Researcher: A tyrosine is the lone aromatic residue at this site on a GNAT family N-acetyltransferase from Micromonosporaceae, and a 63-residue minibinder lies against it.

The target sequence is MQIRLDGDGLVLRPWAVHDLPQLVVIFDHPEMAHRLPVATPFDRAAAEAYLAKARASRDRLYLAVTDADDLARGEVMLNLVTGGIGYAVGPPYRGERLAARALRLLTAYADSIPGLPTTYLEIEADNTGSMATARAVGYRPTGDEPVVVDEGRRRLVLHRWERGGSVTPCTRS

The starting binder is MPEYFKSKEEALKYFTEEELKEIEKEAEEKYGLKLKPDFFDPENPLSIIFNLILIEKLEEKLK

How do they meet?

Modeller: The binder's third helix lies along target Leu61, Leu80, Tyr109 and Ile113, while its preceding loop reaches target Gln2 and Arg58. All structures and binding effects here are computed estimates that only experiments could confirm. Each round mutates the reference, meaning the best binder so far.

Researcher: What does proline 45 to serine do?

Modeller: It is predicted to be very harmful. Pro45 rests against target Arg58, Asp59 and Leu61, and with serine no reliable pose emerges. The ring probably supplies both nonpolar surface and rigidity near the start of the helix.

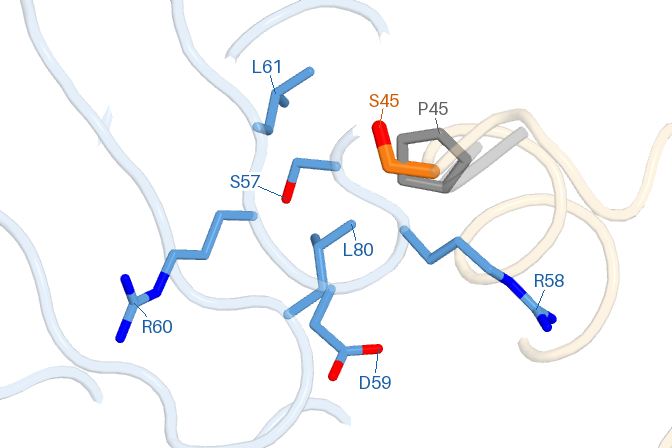
Proline 45 to serine near target Arg58, Asp59 and Leu61, with the old side chain gray, the new orange and target residues blue. The close-ups each come from a single predicted structure, whose polar contacts are dashed; the discussion ignores those that don't recur across predictions.

Researcher: How about lysine 34 to glutamate, leucine 52 to tyrosine and glutamate 56 to serine?

Modeller: The modelled interface improves, and this becomes the reference. Tyr52 keeps leucine's packing on target Ile113, Gly115 and Leu116 and adds a hydrogen bond to target Leu80's backbone. Glu34 and Ser56 retain their predecessors' contacts. Binder Gly32 and Lys36 gain backbone bonds with target Arg4 and Met1, as neighbouring strands might. No mutation can take sole credit.

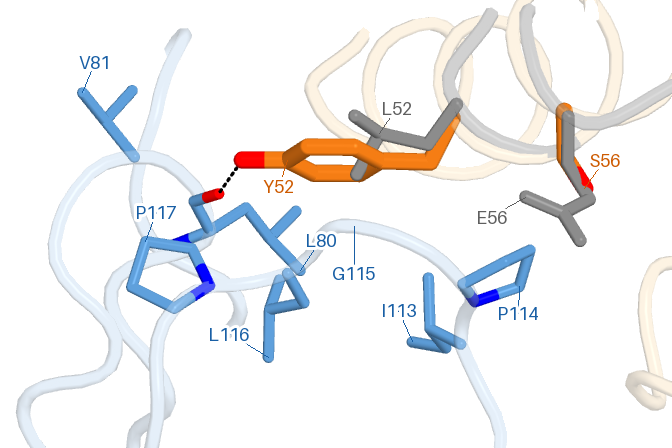
Leucine 52 to tyrosine and glutamate 56 to serine beside target Leu80, Ile113 and Pro114.

Researcher: Next, glutamate 43 to lysine, leucine 46 to lysine and tyrosine 52 to methionine?

Modeller: Predicted affinity is much lower, and the binder's placement becomes uncertain. Lys43 would put like charges together where glutamate forms a salt bridge with target Arg58. Lys46 brings charge toward target Ile3 and Leu61, and Met52 lacks tyrosine's hydroxyl. Any could contribute.

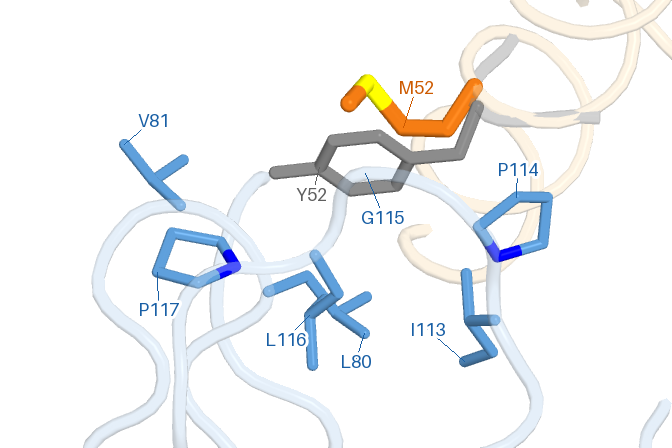
Tyrosine 52 to methionine, laid onto the reference pose near target Leu80 and Leu116.

Researcher: And proline 45 to glutamine, isoleucine 48 to valine and isoleucine 53 to threonine?

Modeller: The calculation strongly disfavors them and finds no dependable arrangement. Ile48 covers target Asp59 and Leu80, while Ile53 only grazes target Pro114. Given the serine result, losing proline is a plausible cause, though not isolated here.

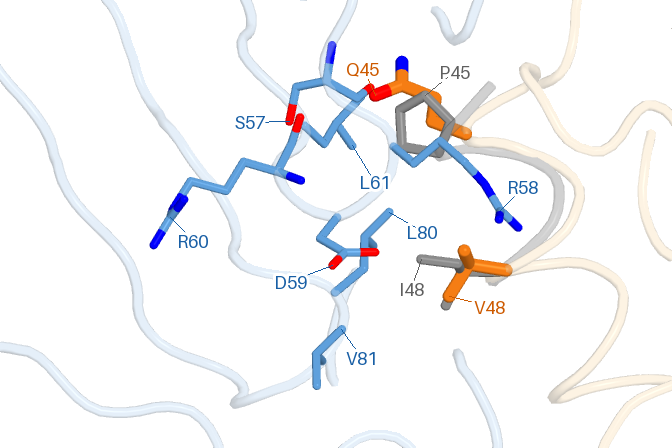
Proline 45 to glutamine and isoleucine 48 to valine near target Arg58, Asp59 and Leu80.

Researcher: What about tyrosine 31 to valine, glycine 32 to valine and asparagine 44 to tryptophan?

Modeller: The modelled interface deteriorates sharply, leaving no trustworthy pose. Tyr31 packs against target Ile113 and Pro114, while Gly32 and Asn44 hydrogen-bond to the backbone of target Arg4 and Met1. Lost packing, a constrained loop or tryptophan's bulk might each matter.

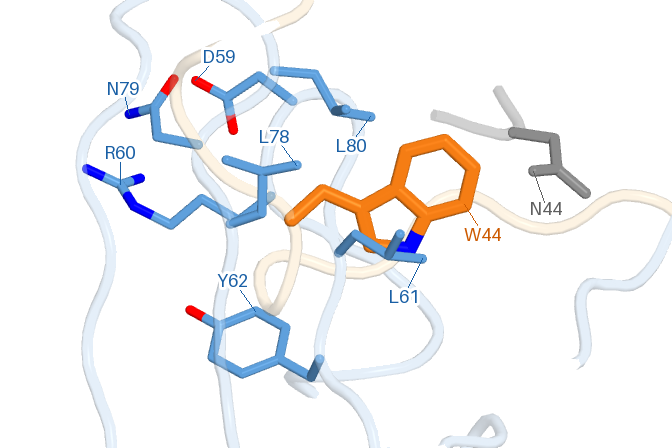
Asparagine 44 to tryptophan, placed on the reference pose near target Asp59, Leu61 and Leu80.

Researcher: Isoleucine 49 to glycine?

Modeller: Predicted affinity is far lower. Ile49 sits against target Leu80, Tyr109 and Ile113, and without it the binder has no convincing placement. Glycine probably leaves a hydrophobic cavity and loosens the helix.

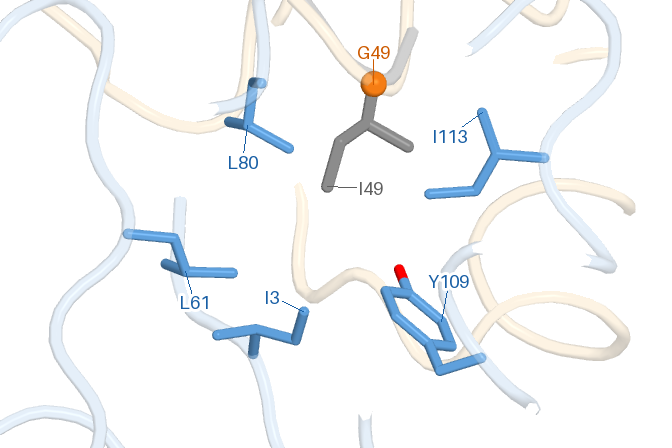
Isoleucine 49 to glycine, overlaid on the reference pose among target Leu80, Tyr109 and Ile113.

Researcher: Then lysine 36 to phenylalanine, leucine 46 to tryptophan and isoleucine 49 to tyrosine?

Modeller: Together they are predicted to be very harmful, and the pose is unresolved. Lys36 bonds to target Met1 through its backbone, while Leu46 and Ile49 already fit against the hydrophobic patch. Large rings may crowd it, though the individual effects are unknown.

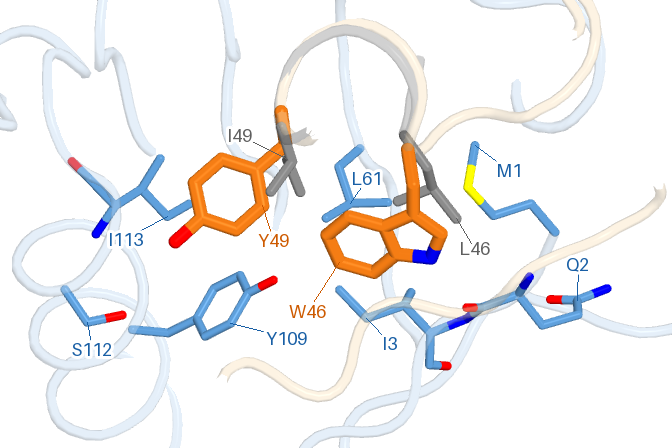
Isoleucine 49 to tyrosine and leucine 46 to tryptophan, superimposed on the reference pose near target Ile3, Leu61 and Tyr109.

Researcher: How do leucine 33 to methionine, asparagine 44 to leucine and isoleucine 48 to phenylalanine fare?

Modeller: They are heavily disfavored by the calculation. Phe48 extends isoleucine's contacts to target Arg58 and Val81, but Met33 only brushes target Ile3, and Leu44 loses the hydrogen bond to target Met1. Binder Glu43's salt bridge also disappears. Wider contact at one position need not mean a better overall fit.

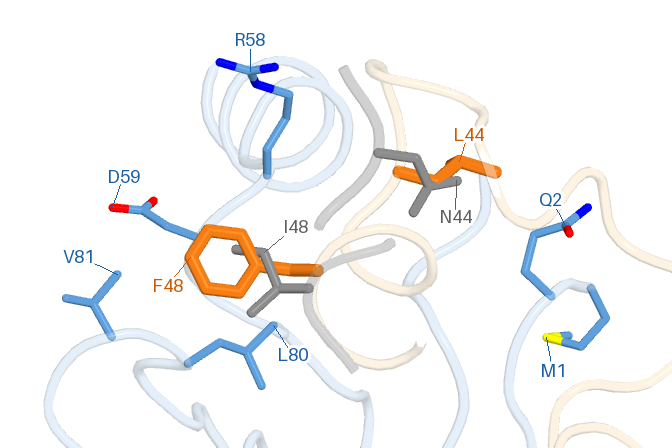
Isoleucine 48 to phenylalanine and asparagine 44 to leucine near target Gln2, Arg58 and Leu80.

Researcher: Lysine 36 to methionine?

Modeller: Predicted affinity is higher, making this the reference. Position 36 trades its backbone bond with target Met1 for packing on target Gln2, and binder Asn44 moves its hydrogen bond from Met1 to Gln2. An uncharged, flexible side chain may help the loop settle there.

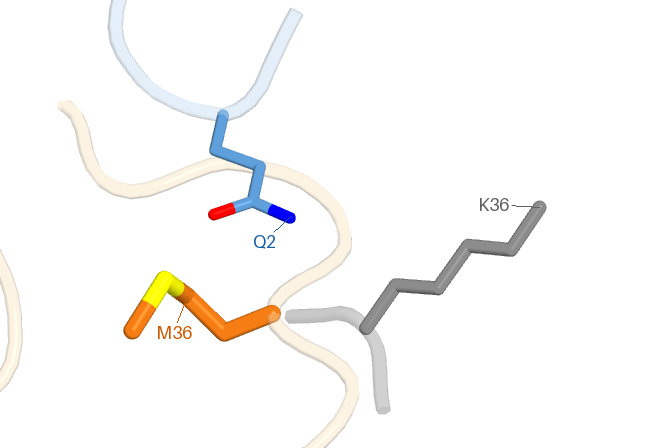
Lysine 36 to methionine beside target Gln2.

Researcher: What happens with asparagine 44 to glutamate?

Modeller: The modelled interface deteriorates. Glu44 touches target Met1 instead of hydrogen-bonding to target Gln2, and binder Met36 loses its packing. Asparagine's short, neutral amide seems better suited.

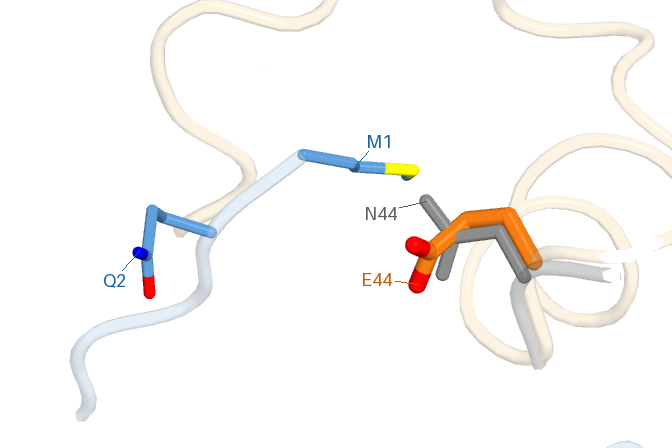
Asparagine 44 to glutamate near target Met1 and Gln2.

Researcher: And isoleucine 48 to valine alone?

Modeller: It is predicted to be harmful. Valine keeps target Leu80 and touches target Arg58, but loses target Asp59, as does binder Pro45. Isoleucine's extra carbon apparently helps seat the helix.

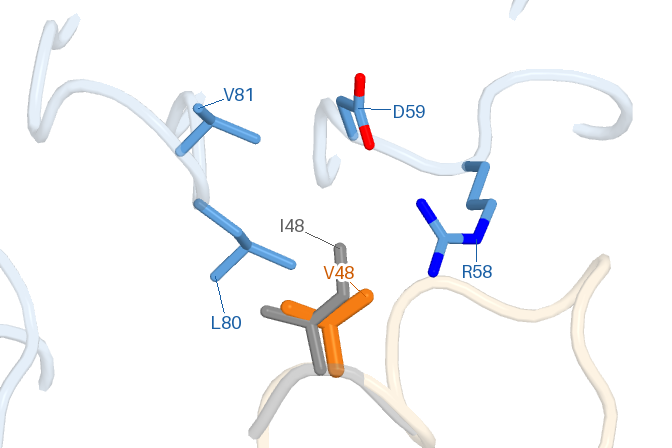
Isoleucine 48 to valine beside target Arg58, Asp59 and Leu80.

Researcher: Tyrosine 31 to leucine, isoleucine 48 to threonine and tyrosine 52 to arginine?

Modeller: Predicted affinity is much lower, with no credible pose. Both rings contacting target Ile113 are gone, and threonine offers target Leu80 less nonpolar surface. The blame cannot be divided.

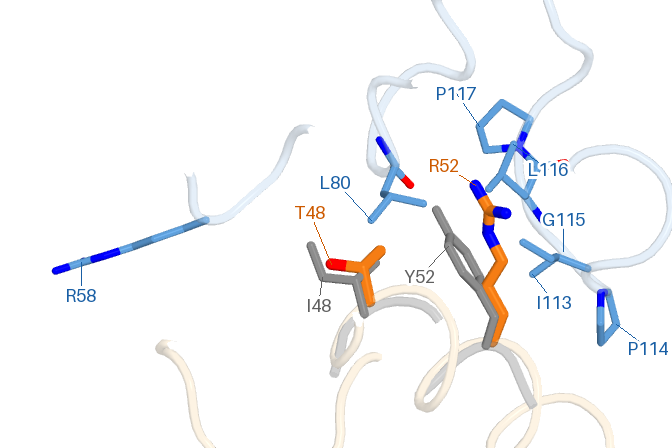
Tyrosine 52 to arginine and isoleucine 48 to threonine, laid onto the reference pose near target Leu80 and Ile113.

Researcher: What of glutamate 34 to lysine, proline 37 to asparagine and leucine 46 to glycine?

Modeller: The calculation disfavors this combination. Lys34 keeps the backbone bond with target Gln2 but leaves target Arg4, perhaps through charge repulsion. Asn37 loses proline's faint contact, and Gly46 gives up packing on target Gln2, Ile3 and Leu61. Binder Glu43's salt bridge goes too, so several causes are possible.

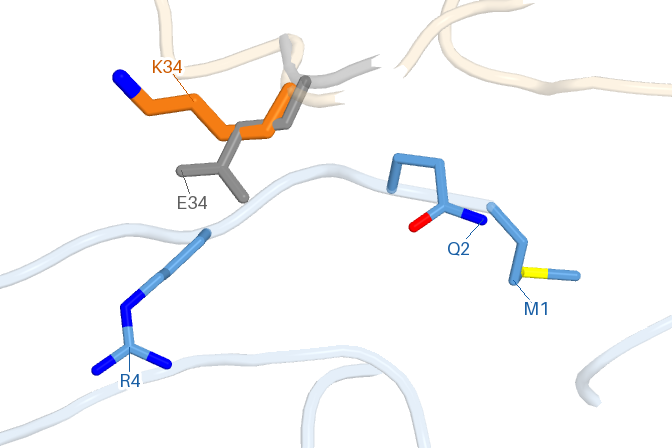
Glutamate 34 to lysine near target Gln2 and Arg4.

Researcher: Methionine 36 to glutamate?

Modeller: Predicted affinity is lower. Packing on target Gln2 gives way to a backbone bond with target Met1, and binder Asn44 switches back to Met1 too. Lysine gives the same arrangement, suggesting that either charge suits this spot less than methionine does.

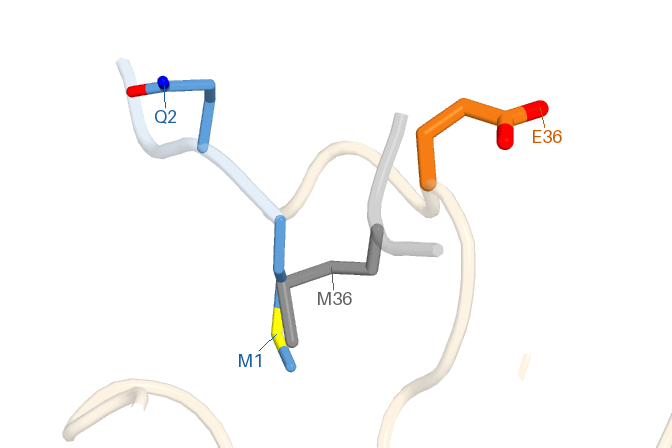
Methionine 36 to glutamate near target Met1 and Gln2.

Researcher: How about glycine 32 to leucine, glutamate 43 to histidine and tyrosine 52 to histidine?

Modeller: The modelled interface deteriorates greatly. Leu32 loses the backbone bond with target Arg4, and neighbouring loop contacts vanish. His43 hydrogen-bonds to target Arg58 without a salt bridge, while the shorter His52 no longer reaches target Leu80 or Ile113. These losses may add up.

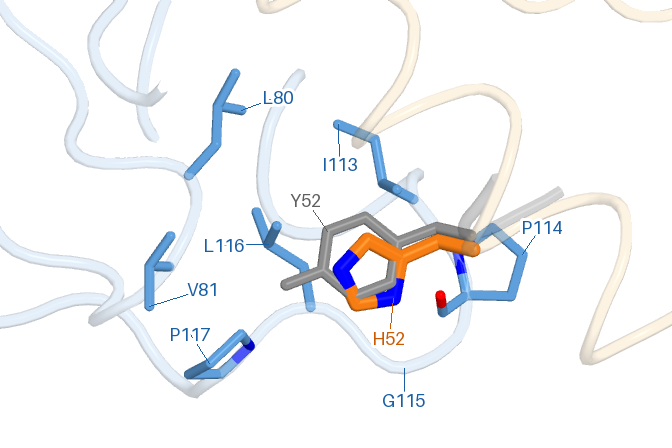
Tyrosine 52 to histidine near target Leu80, Gly115 and Leu116.

Researcher: Glutamate 34 to proline?

Modeller: It is predicted to be harmless, with about the same affinity, and the reference stays. Proline, lacking a backbone NH, packs on target Met1 and Gln2 instead of bonding with Gln2. Binder Gly32, Leu33 and Met36 also lose contacts. The contacts do not explain why this costs so little.

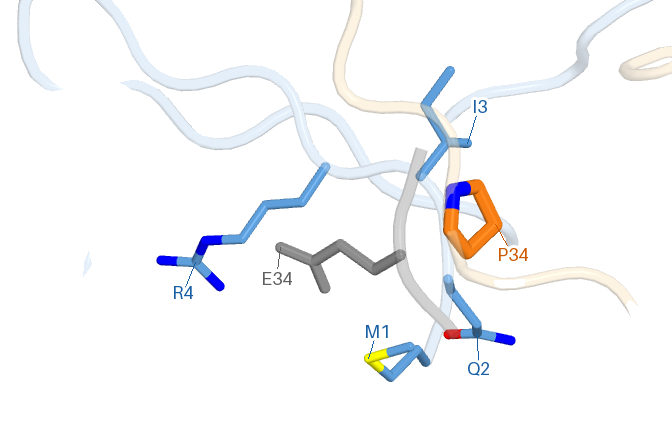
Glutamate 34 to proline beside target Met1, Gln2 and Arg4.

Researcher: And tyrosine 31 to isoleucine?

Modeller: This is strongly disfavored by the calculation. Tyr31 has a backbone-mediated hydrogen bond with target Tyr109 and covers target Ile113 and Pro114. Isoleucine loses these and touches target Ile3 instead, while the adjoining loop sheds contacts. The ring probably anchors this region.

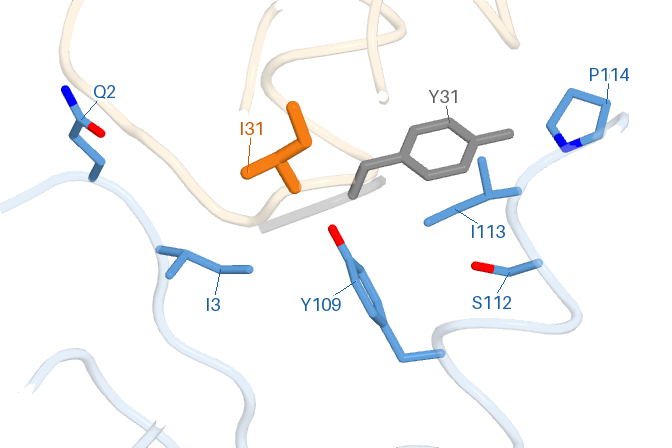
Tyrosine 31 to isoleucine near target Ile3, Tyr109, Ile113 and Pro114.

Researcher: Which design is best overall?

Modeller: The one carrying lysine 34 to glutamate, lysine 36 to methionine, leucine 52 to tyrosine and glutamate 56 to serine. Its predicted affinity is much higher than the starting binder's.

Its sequence is MPEYFKSKEEALKYFTEEELKEIEKEAEEKYGLELMPDFFDPENPLSIIFNYILISKLEEKLK

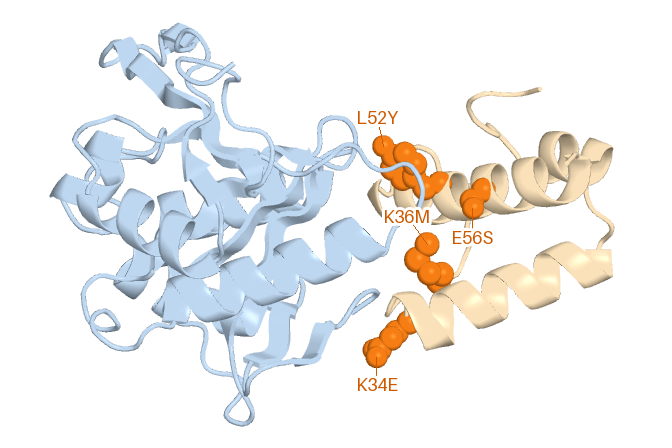
The final complex, with the target pale blue, the binder pale orange and side chains that differ from the start as orange spheres.

Researcher: So what does this target want?

Modeller: The predictions favor binder Pro45 against target Arg58 and Asp59, isoleucines at 48 and 49 around target Leu80, and Tyr31 over target Ile113 and Pro114. Along the binder's loop, they favor methionine at 36 and asparagine at 44, both meeting target Gln2, while position 34 tolerates proline.

On evidence from combined mutations only, they also favor binder Tyr52 reaching target Leu80's backbone, Leu46 on target Ile3 and Leu61, Glu43 opposite target Arg58, and glycine at 32. They argue against shrinking binder residues 48 or 49, removing the rings at 31 or 45, and placing charge at 36 or an acid at 44. Large aromatics at 46, 48 and 49 are suspect too, though none is tested alone.